The target was 30S ribosomal protein S20 from Bacillaceae: MANTPQAVKRIKINGDKRKRNQAIRTDMRSAIRQVQTAVKAKNAEEAQEKLGTAISKIDKAVQRNILQKNNGDRKKSKLMQEVNSVK

The starting binder was a 121-residue nanobody: QVQLVESGGGLVQAGGSLRLSCAASGFTSNNRITWWYRQAPGKEREWVAAIYNGDGQTWYADSVKGRFTISRDNAKNTVYLQMNSLKPEDTAVYYCNVHDLLGGGRVRSYWGQGTQVTVSA

Residues are numbered sequentially along each chain, rather than by an antibody scheme. The site was a largely helical stretch of the target, from Gln48 to Lys87. The nanobody's CDR2 lay near target Met80, Asn84 and Lys87, and its CDR3 near Asp73, Arg74, Ser77 and Gln81, while framework residues met Ile55, Asp59 and their neighbours. All structures were computed, and every binding change reflects a model's assessment of the predicted interface, not a measurement. Each round mutated the reference, the best binder so far, and mutations were carried forward only where stated.

Round 1 put proline in place of Tyr52 in CDR2, and predicted affinity increased greatly. The tyrosine had only grazed target Asn84, and the proline made no lasting contact, but binder Trp59 gained packing against target Val83. Proline restricts the backbone, so it may have helped by reshaping the loop. This variant became the reference.

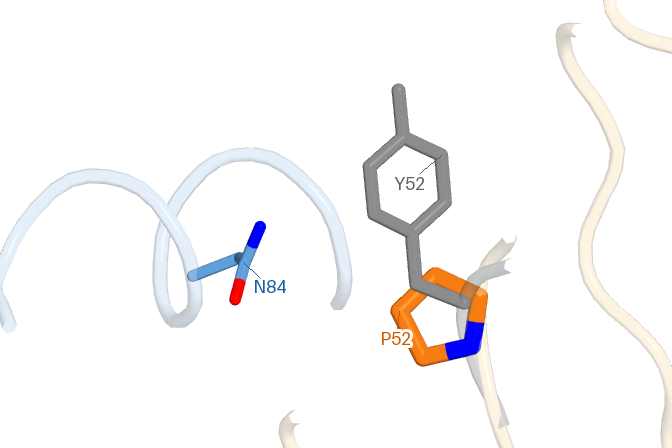
Proline in place of Tyr52 near target Asn84, with the old side chain gray, the new one orange and the target blue. Only one of the repeated predictions is pictured each time, with dashes for its possible hydrogen bonds; a bond that most other predictions lack is treated as absent in the text.

In round 2, methionine in place of Gln57 in CDR2 left the ranking essentially unchanged. The glutamine had brushed target Gln48 and Asn84, whereas the methionine packed on Gln48, apparently too modest a gain to matter.

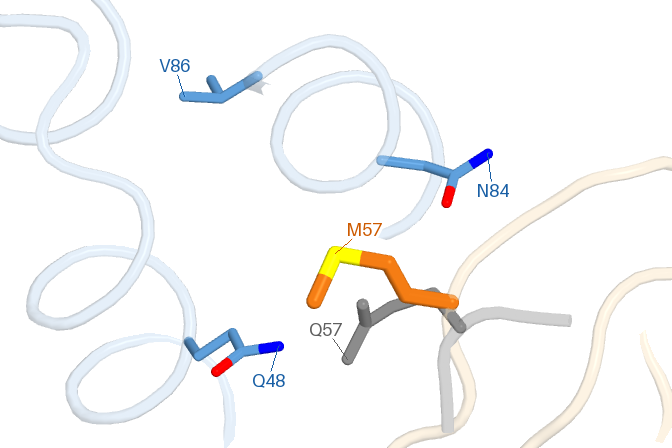
Methionine in place of Gln57, with target Gln48, Asn84 and Val86.

Round 3 combined tyrosine in place of Pro52 with serine in place of Gly54, and the variant ranked lower. Tyr52 packed on target Asn84, but binder Trp59 lost target Val83, reversing the gain of round 1. Neither glycine nor serine at position 54 held a contact.

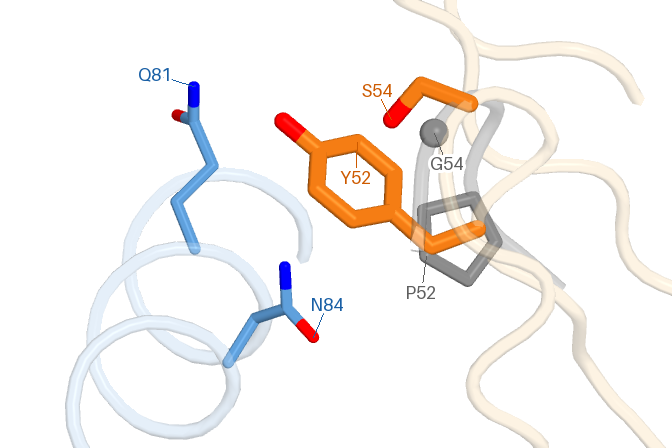
Tyrosine in place of Pro52 and serine in place of Gly54, with target Gln81 and Asn84.

With arginine in place of Asp55 in CDR2 and threonine in place of Ser109 in CDR3, round 4 was expected to give a weaker binder. Asp55 had made a hydrogen bond to target Asn84 and a salt bridge to Lys87; arginine kept neither and brought like charge near the lysine. That probably outweighed the packing and hydrogen bond that Thr109 made with target Asp73, which the serine had only skimmed.

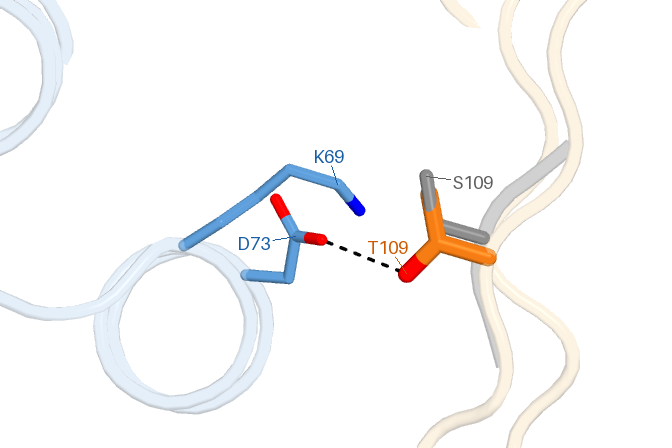
Threonine in place of Ser109, with target Lys69 and Asp73.

Round 5 introduced serine in place of Ile33 in CDR1 and glutamine in place of Val107 in CDR3. Predicted affinity decreased sharply. The small, polar serine gave up most of the isoleucine's packing on target Ser77 and Met80. Gln107 exchanged packing on target Arg74 for hydrogen bonds to Ser77 and the Asp73 backbone. These and other new contacts evidently did not compensate, although either mutation could have caused the drop.

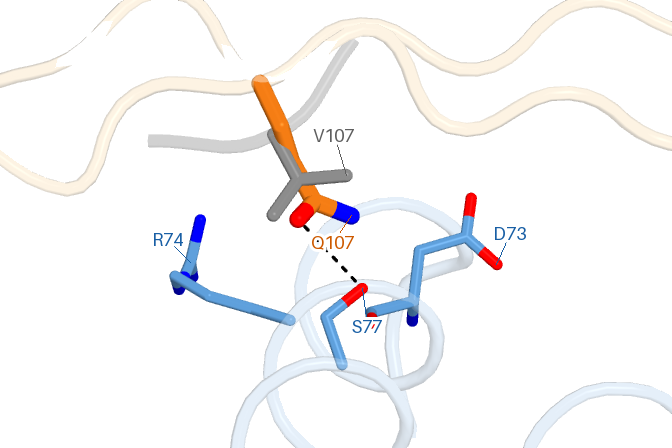
Glutamine in place of Val107, with target Asp73, Arg74 and Ser77.

Leucine in place of Gly105 and arginine in place of Ser109, both in CDR3, ranked far lower in round 6. The original small residues had lain lightly against target Arg74, and against Lys69 and Asp73, respectively. The variant could not be placed reliably on the target, so crowding by the larger side chains remained conjecture.

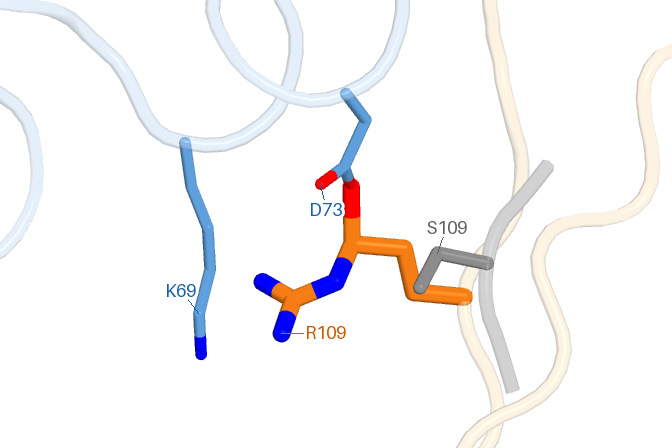
Arginine in place of Ser109, with target Lys69 and Asp73.

Round 7 brought tyrosine in place of Pro52, isoleucine in place of Trp59 in CDR2, and arginine in place of Gly103 in CDR3. Predicted affinity increased. Ile59 kept the tryptophan's packing on target Gln48, Leu51 and Met80 but released Val83 and Asn84. Binder Tyr52 and Gln57 now packed on Asn84, and the backbone of binder Thr58 hydrogen-bonded to target Gln48. The smaller residue may have let CDR2 settle differently, but its effect was not isolated, and Arg103, like the glycine, had no persistent partner. All three mutations entered the reference.

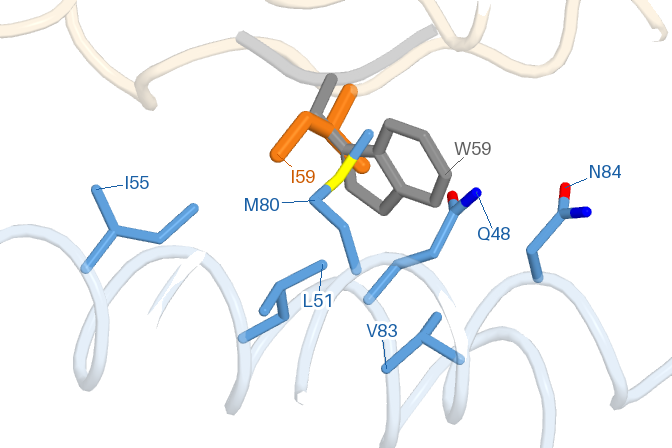
Isoleucine in place of Trp59, with target Gln48, Leu51, Met80, Val83 and Asn84.

In round 8, tyrosine in place of Ile33 together with phenylalanine in place of Leu101 in CDR3 ranked lower. Tyr33 kept target Met80 and left Ser77, hydrogen-bonding to Asn84 and the Gln81 backbone. Phe101 added Ser77 to the leucine's contact with Gln81, while binder Asp55 lost its bond to Asn84. The rings may have been too bulky for this part of the helix.

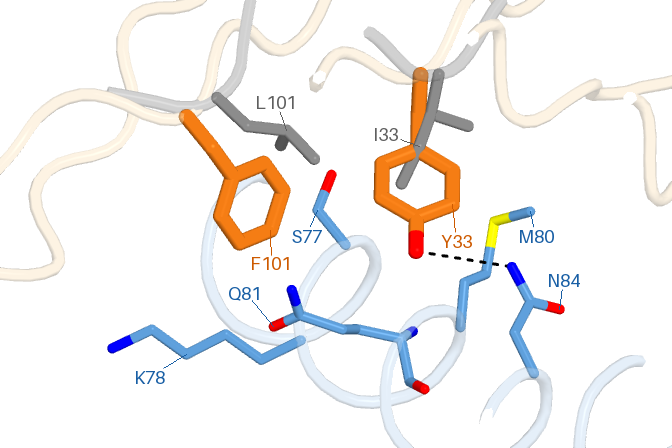
Tyrosine in place of Ile33 and phenylalanine in place of Leu101, with target Ser77, Met80, Gln81 and Asn84.

Round 9, with leucine in place of Asp55 and glutamine in place of Val107, was expected to yield a much weaker binder. The nanobody adopted a different pose: position 55 moved from target Asn84 to Asp73, and position 107 from Arg74 to Glu49, Gly52 and Thr53. Losing a hydrogen bond and a nonpolar contact together may have destabilized the original arrangement.

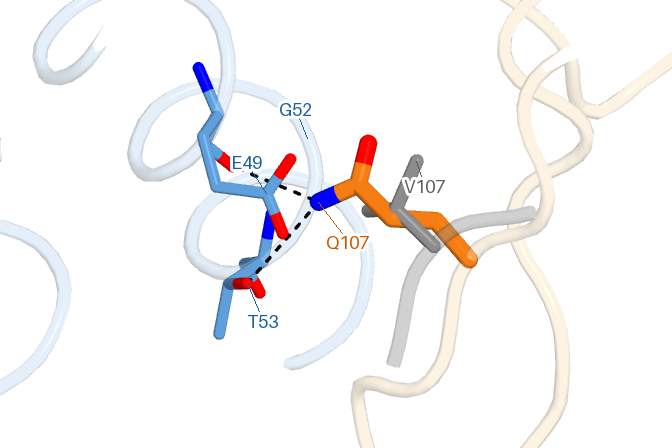
Glutamine in place of Val107 near target Glu49, Gly52 and Thr53, with the old binder overlaid on the new pose.

For leucine in place of Gln57 and tryptophan in place of Ile59, in round 10, predicted affinity decreased steeply. Gln57 had packed on target Asn84, and Ile59 on Gln48, Leu51 and Met80. No dependable pose emerged, leaving no new contacts to explain the result.

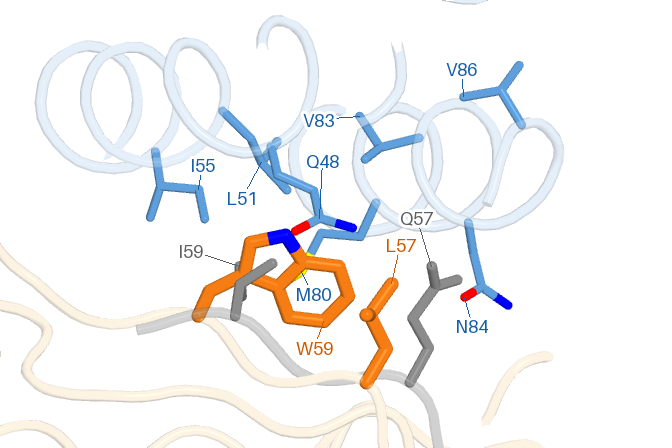
Leucine in place of Gln57 and tryptophan in place of Ile59, with target Leu51, Met80, Val83 and Asn84.

Round 11 paired serine in place of Gly54 with methionine in place of Gln57, and the variant ranked higher. Where glutamine had packed only on target Asn84, the flexible, nonpolar methionine also reached Met80, Val83 and Lys87. Ser54 made no regular contact, and the binder lost its Thr58 and Ile59 contacts with target Gln48 and a Ser109 bond to target Asp73. Given round 2, methionine may have needed the room vacated by Trp59, though other residues also differed. Both mutations joined the reference.

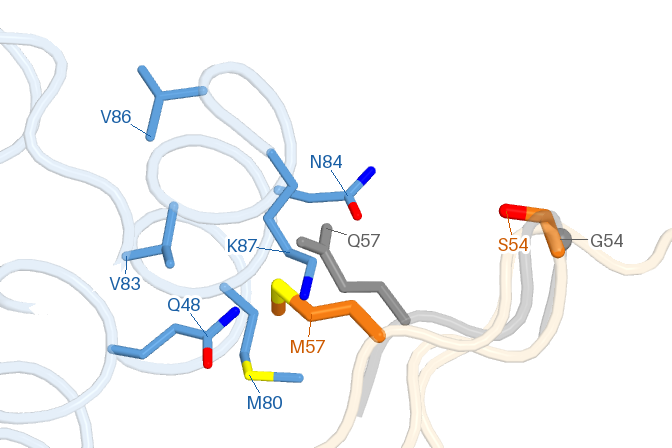
Serine in place of Gly54 and methionine in place of Gln57, with target Met80, Val83, Asn84 and Lys87.

Asparagine in place of Ile33, alone in round 12, decreased predicted affinity. Like serine earlier, it scarcely reached target Ser77 and Met80, suggesting that this position needed nonpolar packing.

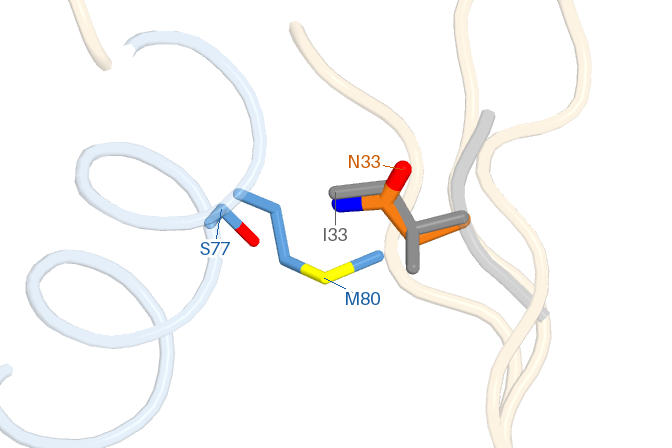
Asparagine in place of Ile33, with target Ser77 and Met80.

Round 13 put tryptophan in place of Ile59 and glycine in place of Arg103, and ranked far lower. Tryptophan packed on target Leu51 and Met80 as isoleucine had, but binder Met57 lost Met80 and Val83, consistent with competition for space. Position 103 stayed out of steady contact, although an indirect contribution could not be excluded.

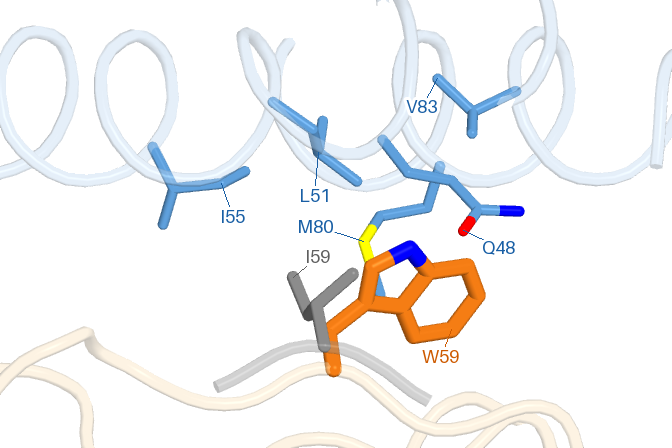
Tryptophan in place of Ile59, with target Leu51, Met80 and Val83.

In round 14, leucine in place of Tyr52, isoleucine in place of Val107 and arginine in place of Ser109 were expected to make a far weaker binder. Leu52 and Ile107 preserved packing on target Asn84 and Arg74, respectively. Arg109 gained a hydrogen bond to target Asn70 and a salt bridge to Asp73, while binder His99 lost its bond to Asp73. Arginine may have displaced the histidine, but the contacts did not readily explain so large a drop.

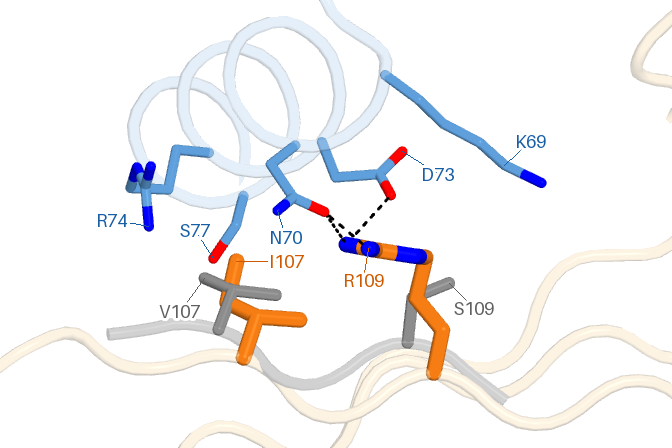
Isoleucine in place of Val107 and arginine in place of Ser109, with target Asn70, Asp73 and Arg74.

Round 15 tested phenylalanine in place of Met57, and predicted affinity held roughly steady. The ring covered the same target residues and added Gln48, suggesting that either large nonpolar side chain suited this surface.

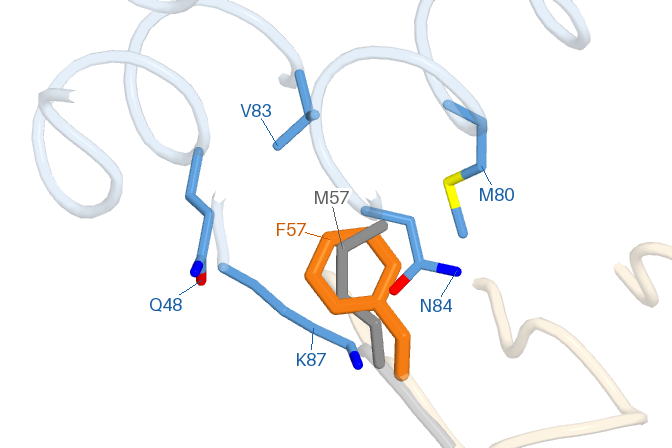
Phenylalanine in place of Met57, with target Gln48, Met80, Val83, Asn84 and Lys87.

Round 16 combined leucine in place of Ile33, glycine in place of Ile51 in CDR2, and alanine in place of Ser109. It ranked about level with the reference. Leu33 preserved packing on target Ser77 and Met80, position 51 remained without a stable contact, and Ala109, like serine, just reached target Asp73. New bonds from binder Tyr52 to the target's Met80 and Gln81 backbone may have offset the loss of binder Asp55's bond to Asn84.

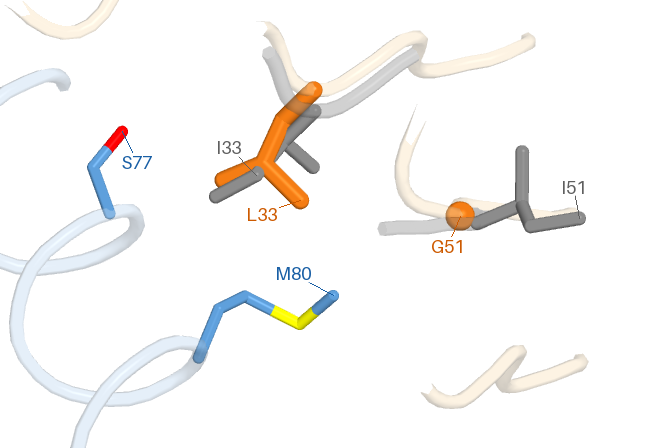
Leucine in place of Ile33 and glycine in place of Ile51, with target Ser77 and Met80.

The best design overall came from round 11. It differed from the start at Ser54, Met57, Ile59 and Arg103, ranked far higher, and had a confidently predicted interface.

Its sequence was: QVQLVESGGGLVQAGGSLRLSCAASGFTSNNRITWWYRQAPGKEREWVAAIYNSDGMTIYADSVKGRFTISRDNAKNTVYLQMNSLKPEDTAVYYCNVHDLLRGGRVRSYWGQGTQVTVSA

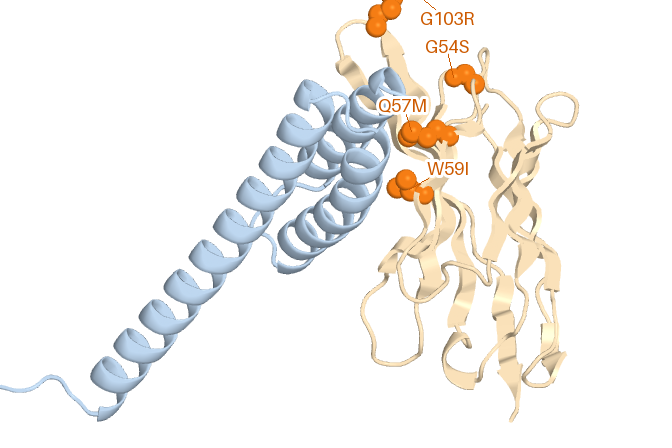
The final complex, with the target pale blue, the binder pale orange and side chains that differ from the start as orange spheres.

The predictions favored nonpolar packing around target Met80: isoleucine or leucine at binder position 33, and methionine or phenylalanine at 57 alongside isoleucine at 59. The best design also held target Asn84 with Tyr52 and Asp55, Asp73 and Ser77 with His99, Gln81 with Leu101, and Arg74 with Val107. Framework residues Trp35, Tyr37, Glu44, Arg45 and Trp47 supplied further packing and hydrogen bonds, but were never varied. The predictions disfavored small polar residues at 33 and, in the combinations tried, tyrosine at 33 with phenylalanine at 101, loss of Asp55, glutamine at 107, arginine at 109, and tryptophan at 59 beside a nonpolar residue at 57 once Tyr52 had returned. New hydrogen bonds and salt bridges did not by themselves signal higher predicted affinity.